The target was a bacterial MaoC-like domain-containing protein.

Target sequence: MSEAHDFFEDFEICQSFETDARTITETDIVFHAMHSGDFMPHHVDAEFCKTQPFKKPFAHGNMTFSISTGLCIQKTGINPNGMSYGYNKIRYPNLVFAGDTIRVRVTVKTKEDHPKNPEYGLIIEAKETLNQRDEVVVYAEHVLYVKKKNP

Starting minibinder sequence: SEELARELLREFVNIAIKYLSKGEYSDEEYRELKNEFLKLIEEKVDDEEDKEYAKWLVDHNFIRIFGLQ

The predicted pose of the binder on its target:
């Protein structure tokens, strides 16, 4: 069962899980281009891409990142005691092409007290989006602030 | 071959992620890592298209993971 952690104290460093998988399609890439306005040729112009080392259009890194956040929510559900504080890092180490199937591996990296509010702690999760060949296509460090059960 | 190129890229990325996770990197460490893998790709990957792709990805990972240097 995929269930979000309830309180700060319930998170354990090195605790890890993986989401379900999802195949990325050409339709996904087009919708992201239309929504974001990012029509850079390497995402949408197949003739341009043929002249480049990558040969085919590839997904926007931000699209893959956004889909990855959805996969995580589908796995864990909503945690009413936690909120996204932001990200320390987001990187796109490998390209994603239509037909690639991705999943996310989430690992609790650190736990810290909130620097200004004693009712909360900060959880940093390392989120690695992996393709069907176990290659990392997104690396992200998600910072959550999560309510403490016993502040 | 394509498989060998992918294996080298996976190793490069895994090392880069470890450096990124530590939170501190020197420009020299990044440059040496990049140059090491560019050399390995040139030496071990036979197919020119696979070589070109792998080298491009190593170069862009240097920028995309470590920032502009």
């Amino acid at each position: 069962m995929s269930e979000a952690h309830d309180f700060f104290e319930d998170f354990e460093i090195c605790q890890s899980f993986e989401t379900d998988a999802r195949t990325i399609t050409e339709t996904d890439i087009v919708f992201h281009a239309m929504h974001s306005g990012d029509f850079m040729p390497h995402h949408v112009d197949a003739e341009f891409c043929k002249t480049q080392p990558f040969k085919k259009p590839f997904a926007h890194g931000n699209m893959t990142f956004s889909i990855s956040t959805g996969l995580c929510i589908q796995k864990t559900g909503i945690n009413p005691n936690g909120m996204s504080y932001g990200y320390n890092k987001i990187r796109y180490p490998n390209l994603v092409f239509a037909g690639d199937t991705i999943r996310v591996r989430v690992t609790v990296k650190t736990k810290e007290d909130h620097p200004k509010n004693p009712e909360y702690g900060l959880i940093i999760e390392a989120k690695e989006t992996l393709n069907q060949r176990d290659e990392v296509v997104v690396y992200a460090e998600h910072v959550l602030y999560v309510k403490k059960k016993n502040p | 071959s394509e498989e060998l190129a992918r294996e080298l890229l996976r190793e490069f990325v895994n090392i880069a992620i470890k450096y990124l996770s530590k939170g501190e990197y020197s420009d020299e460490e990044y440059r040496e890592l990049k140059n090491e893998f560019l050399k390995l790709i040139e030496e071990k990957v036979d197919d020119e298209e696979d070589k070109e792709y792998a080298k491009w990805l190593v170069d862009h990972n240097f920028i995309r993971i470590f920032g502009l240097q």

All structures and shifts in binding described here were computed, and none was measured.

## Round 1: positions 17, 20 and 61

Together, the binder changes p.Ile17Gln and p.Leu20Tyr in helix 1 and p.Asn61Tyr in helix 3 were predicted to be harmful. Neither the starting design nor the variant could be placed reliably on the target, so contacts offered no explanation. The starting design remained the template, the best design so far, on which the next changes were made.

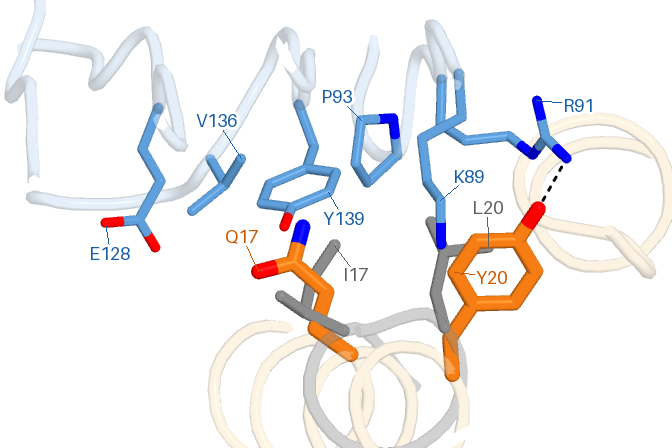
Binder changes p.Leu20Tyr and p.Ile17Gln, with old side chains in gray, new ones in orange, and target residues, including Lys89, Pro93 and Tyr139, in blue. Each close-up shows one of several predicted models, with close polar atoms joined by dashes; the text counts only contacts that most of the models share.

## Round 2: position 61

On its own, p.Asn61Phe was predicted to be harmful. An aromatic ring replaced a small amide in helix 3, and the binding mode stayed uncertain.

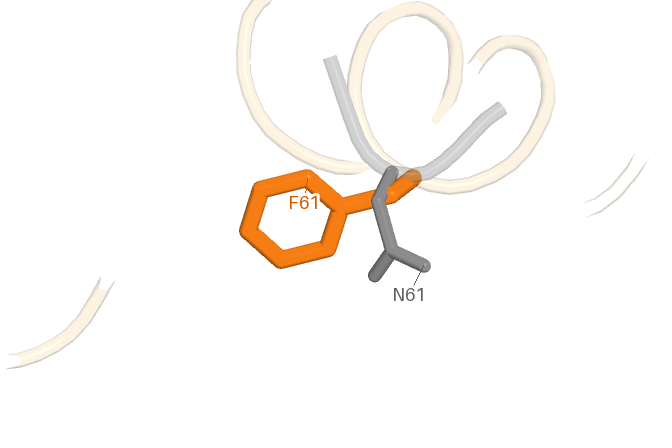
The p.Asn61Phe change, with the old binder laid onto the new pose and no target residue near enough to draw.

## Round 3: position 66

The change p.Phe66His, late in helix 3, was predicted to be harmful. The smaller, more polar ring brought no dependable pose from which to infer a cause.

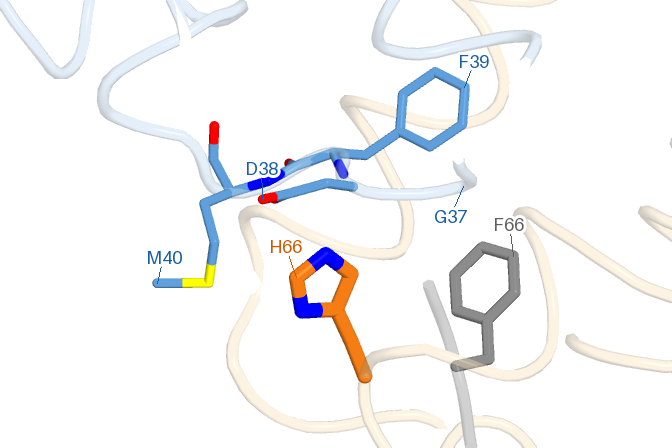
The p.Phe66His change beside target Gly37, Asp38, Phe39 and Met40, with the old binder laid onto the new pose.

## Round 4: position 52

For p.Glu52Ile, the predicted effect was harmful. Helix 3 traded an acid for a branched hydrocarbon, but where the binder sat remained unresolved.

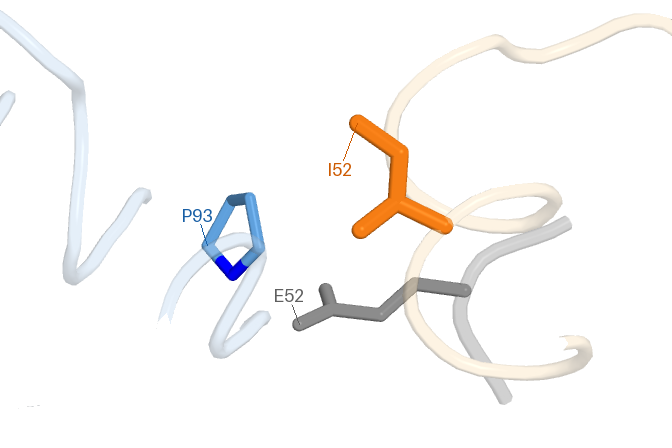
The p.Glu52Ile change near target Pro93, with the old binder laid onto the new pose.

## Round 5: positions 57 and 64

Pairing p.Leu57Met with p.Arg64Ser was predicted to be harmful. Helix 3 gained a flexible hydrophobic side chain and lost a positive charge, again without interpretable contacts.

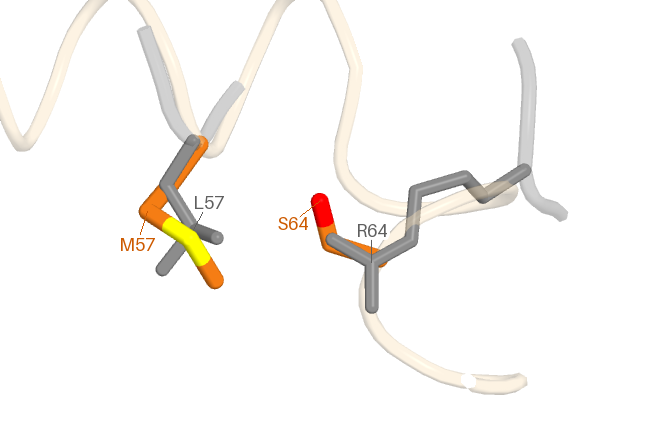
The p.Leu57Met and p.Arg64Ser changes, with the old binder laid onto the new pose and no target residue in range.

## Round 6: positions 53, 56 and 66

The helix 3 changes p.Tyr53Thr, p.Trp56Ile and p.Phe66Tyr were jointly predicted to be harmful. They removed two aromatic side chains, but the models were too uncertain to show whether this mattered. The starting design was still the template.

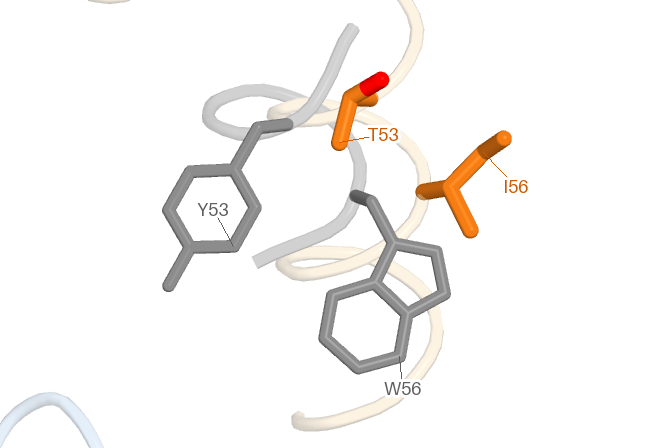
The p.Tyr53Thr and p.Trp56Ile changes, with the old binder laid onto the new pose and no target residue in range.

## Round 7: positions 17 and 64

The combination of p.Ile17Leu and p.Arg64Gln was predicted to be helpful, and it became the template. The binder now adopted a credible pose, in which Leu17 of helix 1 rested against target Pro93, Val136 and Tyr139, while Gln64 of helix 3 only grazed target Arg91. Leucine branches farther from the backbone than isoleucine and favors helices, so it may have suited this hydrophobic patch better, although neither change was tested alone.

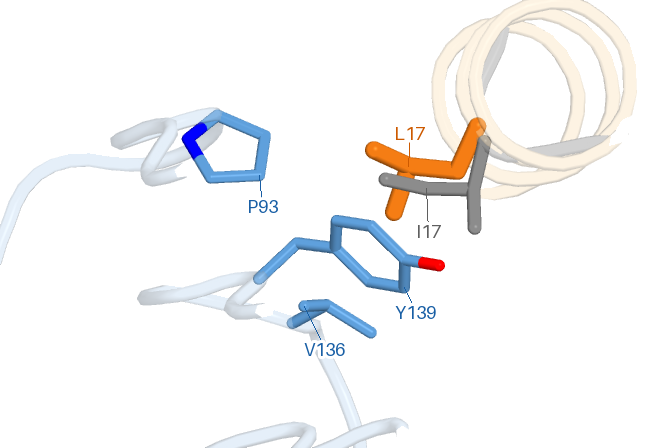
The p.Ile17Leu change with target Pro93, Val136 and Tyr139.

## Round 8: positions 13, 53 and 61

Introducing p.Val13Leu, p.Tyr53Gln and p.Asn61Thr was predicted to be very harmful. In the template, binder Val13 and Asn61 met target Pro93 from helices 1 and 3, with Asn61 also hydrogen bonding to its backbone, and binder Tyr53 lay against target Phe54. The variant had no reliable placement, perhaps because both sites were disturbed at once.

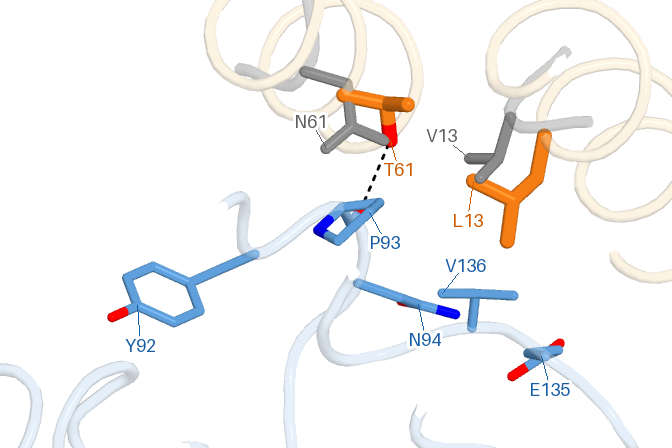
The p.Val13Leu and p.Asn61Thr changes with target Tyr92, Pro93, Asn94, Glu135 and Val136.

## Round 9: positions 20 and 57

With p.Leu20Asn and p.Leu57Ala, the predicted effect was strongly harmful. Binder Leu20 had lain against target Lys89, Arg91 and Tyr139, and binder Leu57 against target Asn94. The stems of lysine and arginine offer nonpolar surface, and removing the leucines' hydrophobic bulk may explain why the pose became uncertain.

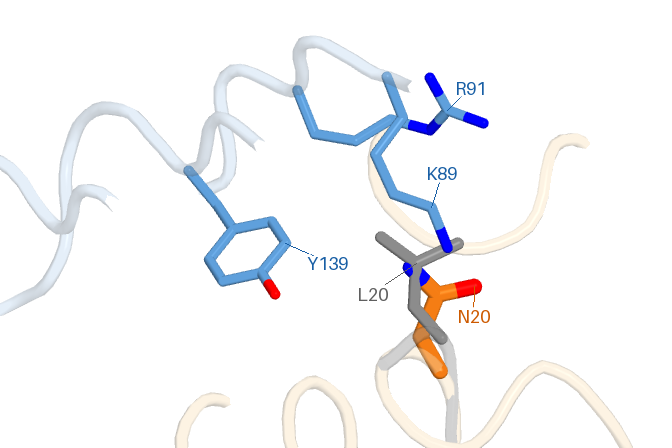
The p.Leu20Asn change with target Lys89, Arg91 and Tyr139.

## Round 10: position 61

The single change p.Asn61Gln was predicted to be helpful and was carried forward. Binder Asn61 had touched target Pro93 and bonded to its backbone, whereas Gln61 hydrogen bonded to target Asn94. The extra methylene presumably let the same amide group reach a better partner on this target loop.

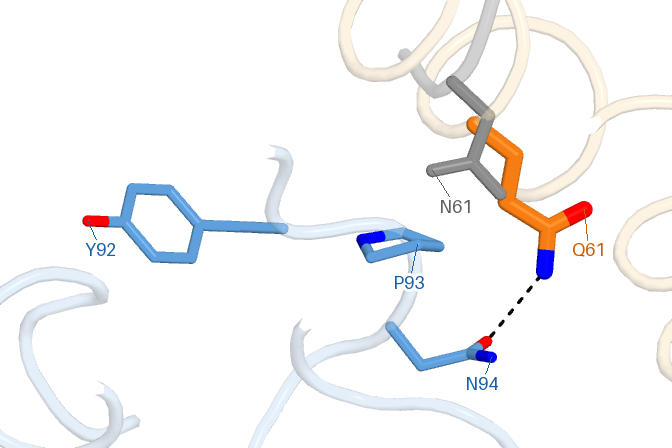
The p.Asn61Gln change with target Tyr92, Pro93 and Asn94.

## Round 11: positions 8 and 23

Taken together, p.Leu8Tyr in helix 1 and p.Gly23Glu in the following loop were predicted to be harmful. Neither position touched the target consistently, before or after. Elsewhere, binder Arg6 and Val13 lost contact with target Arg133 and Pro93, respectively, while new contacts included a salt bridge from binder Lys18 to target Glu128. This suggested a shifted binder but did not identify the change responsible.

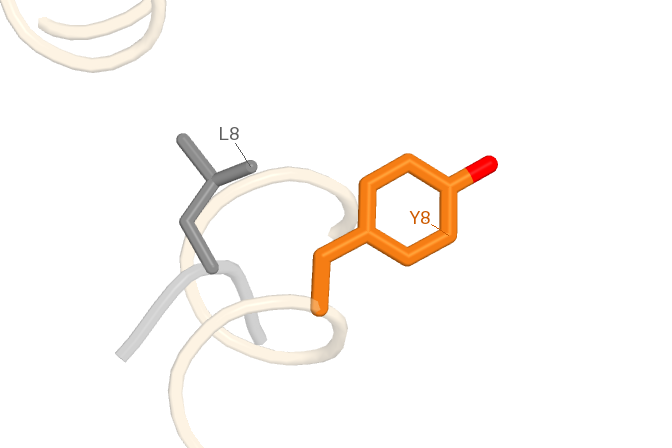
The p.Leu8Tyr change, with the old binder laid onto the new pose and no target residue in range.

## Round 12: positions 10 and 61

The changes p.Arg10Lys and p.Gln61Lys were predicted to be severely harmful, and the pose became uncertain. Binder Arg10, in helix 1, had hydrogen bonded to the backbone of target Arg133, and binder Gln61 to target Asn94. Lysine lacks arginine's spread of donors and cannot accept a hydrogen bond as glutamine can, so either replacement could have been at fault.

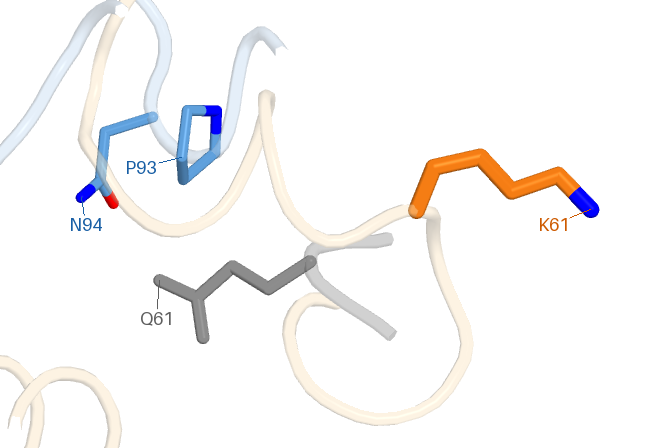
The p.Gln61Lys change near target Pro93 and Asn94, with the variant laid onto the earlier pose.

## Round 13: positions 10 and 21

Combining p.Arg10His with p.Ser21Tyr in helix 1 was predicted to be very harmful. Binder Ser21 had hydrogen bonded to target Lys109, but no trustworthy complex remained. Tyrosine may have been too bulky for that site, or histidine too short to reach the backbone of target Arg133.

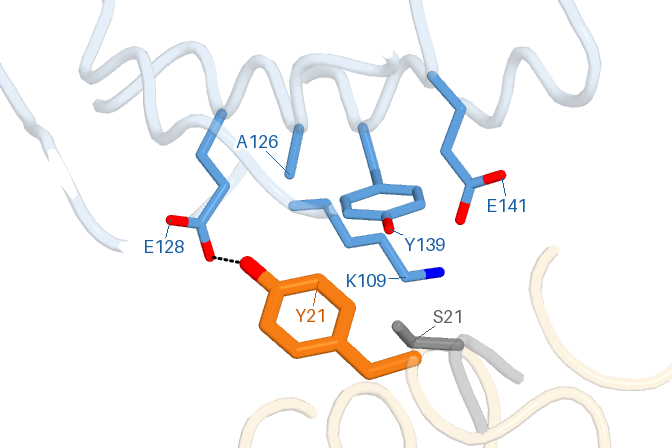
The p.Ser21Tyr change with target residues including Lys109, Tyr139 and Glu141.

## Round 14: positions 10 and 17

For p.Arg10Lys with p.Leu17Lys, a strongly harmful effect was predicted, with no dependable pose. Binder Leu17 had nestled against target Val136 and Tyr139, where a charge would probably be costly to bury. However, every variant lacking binder Arg10 had fared much worse, so position 17 could not be singled out.

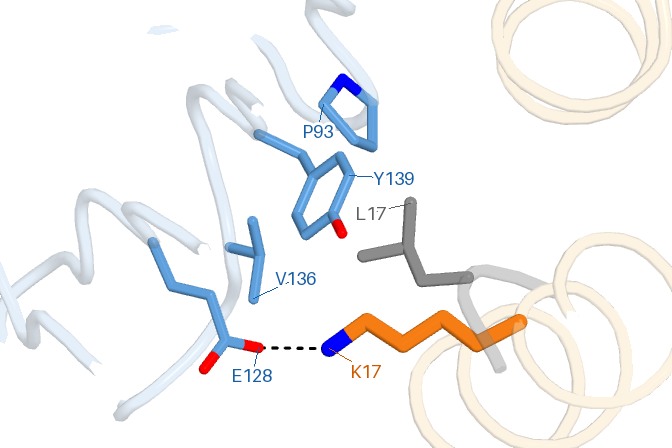
The p.Leu17Lys change with target Pro93, Glu128, Val136 and Tyr139.

## Round 15: positions 21 and 56

The pair p.Ser21Asp and p.Trp56Phe was predicted to be harmful, leaving the round 10 template in place. Binder Asp21 exchanged serine's hydrogen bonds for a salt bridge with target Lys109, but also approached the like charge of target Glu141. In helix 3, Phe56 kept tryptophan's contacts with target Pro53 and Phe54 but lost target Leu95. Although that helix gained contacts elsewhere, binder Leu17 parted from target Val136, and binder Leu20 from target Tyr139. Repulsion and lost packing plausibly outweighed the gains.

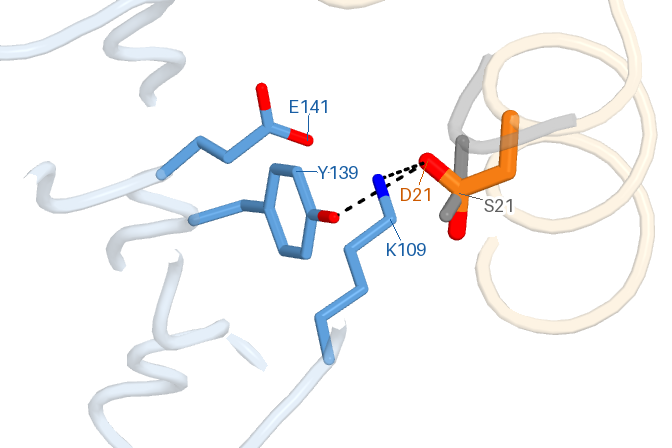
The p.Ser21Asp change with target Lys109, Tyr139 and Glu141.

## Round 16: positions 23, 46 and 58

As a group, p.Gly23Glu, p.Asp46Lys and p.Val58Leu were predicted to be helpful, and all entered the template. Where glycine had made no stable contact, binder Glu23 formed a salt bridge with target Lys89, despite lying near target Glu141. Binder Arg10 also settled against target Glu135. Position 46, in a loop, and position 58, in helix 3, had no lasting target contact in either design. The bridge may have contributed, but the same glutamate had formed none in round 11, so its value seemed to depend on the accompanying changes.

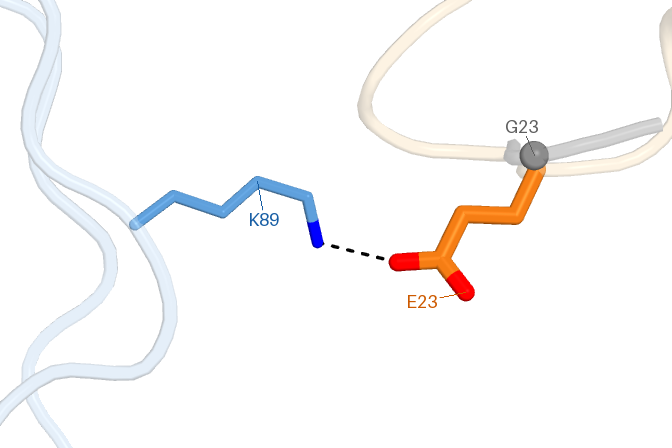
The p.Gly23Glu change with target Lys89.

## Round 17: positions 17, 60 and 64

The set p.Leu17Met, p.His60Tyr and p.Gln64Trp was predicted to be very harmful. In the template, binder Leu17 met target Val136 and Tyr139, binder His60 met target Leu95, and binder Gln64 lay against target Tyr92 with a backbone hydrogen bond to target Arg91. The variant could not be placed with confidence. Tryptophan's bulk or methionine's flexibility might have spoiled the fit, but the effects were inseparable.

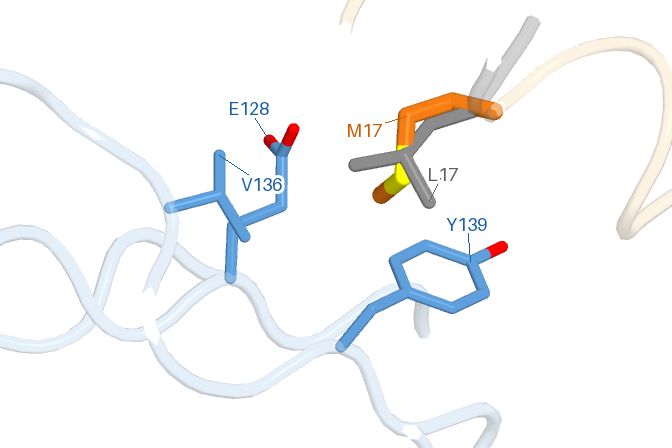
The p.Leu17Met change with target Glu128, Val136 and Tyr139.

## Round 18: positions 36 and 60

Together, p.Glu36Lys and p.His60Tyr were predicted to be helpful, and both were kept. Position 36, in helix 2, made no consistent target contact with either side chain. Binder Tyr60 leaned on target Leu95 as histidine had, and binder Leu17 regained target Pro93. The larger ring may have covered the target leucine better, though the charge reversal could also have contributed. The result suggested that Tyr60 alone did not account for round 17.

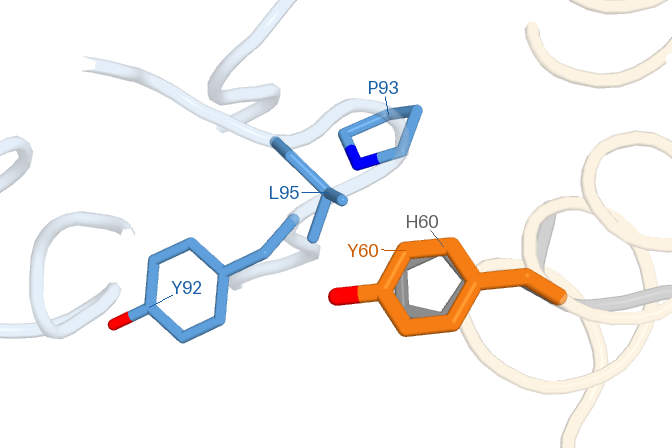
The p.His60Tyr change with target Tyr92, Pro93 and Leu95.

## Round 19: positions 6 and 57

Introducing p.Arg6Phe and p.Leu57Phe was predicted to be strongly harmful. Binder Arg6, in helix 1, had formed a salt bridge with target Glu135 while lying against the like-charged target Arg133; Phe6 merely brushed that glutamate. Binder position 57 traded a glancing contact with target Asn94 for packing against target Leu95, which binder Trp56 no longer reached. Binder Tyr60 gained contacts with target Tyr92 and Asn94, but binder Leu17 lost target Pro93. The missing salt bridge and competition between rings were both plausible causes.

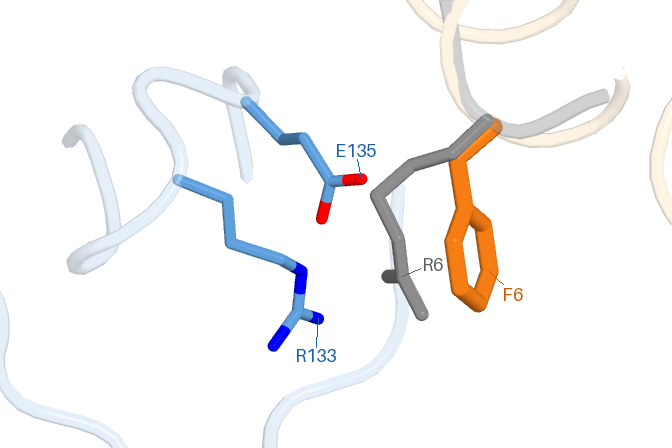
The p.Arg6Phe change with target Arg133 and Glu135.

## The resulting design

The best design was the round 18 template, predicted to bind far better than the start and with a confidently modelled interface. It carried p.Ile17Leu, p.Gly23Glu, p.Glu36Lys, p.Asp46Lys, p.Val58Leu, p.His60Tyr, p.Asn61Gln and p.Arg64Gln.

Final sequence: SEELARELLREFVNIALKYLSKEEYSDEEYRELKNKFLKLIEEKVKDEEDKEYAKWLLDYQFIQIFGLQ

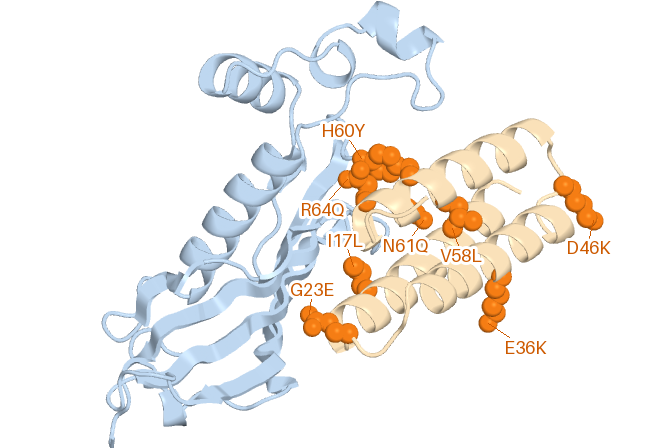
The final complex, with the target in pale blue, the binder in pale orange and side chains differing from the start as orange spheres.

The predictions favored a binder with a hydrophobic center on helix 1: Val13, Leu17 and Leu20 covering target Pro93, Val136, Tyr139 and Lys89. Polar binder residues flanked it, with Arg6 and Arg10 facing target Arg133 to Glu135, a small neutral Ser21 bonding to target Lys109, and Glu23 pairing with target Lys89. On helix 3, they favored aromatic residues at 53, 56 and 60 against target Pro53, Phe54 and Leu95, followed by Gln61, Gln64 and Ile65 along target Arg91 to Asn94. Only the benefit of Gln61 was isolated by a single change.

Less certainly, because these changes came in groups, the predictions argued against replacing the binder's arginines at 6 and 10, making positions 17 or 20 polar, placing bulk or an acid at 21, shrinking the aromatic residues at 53 and 56, or giving up the amide at 61.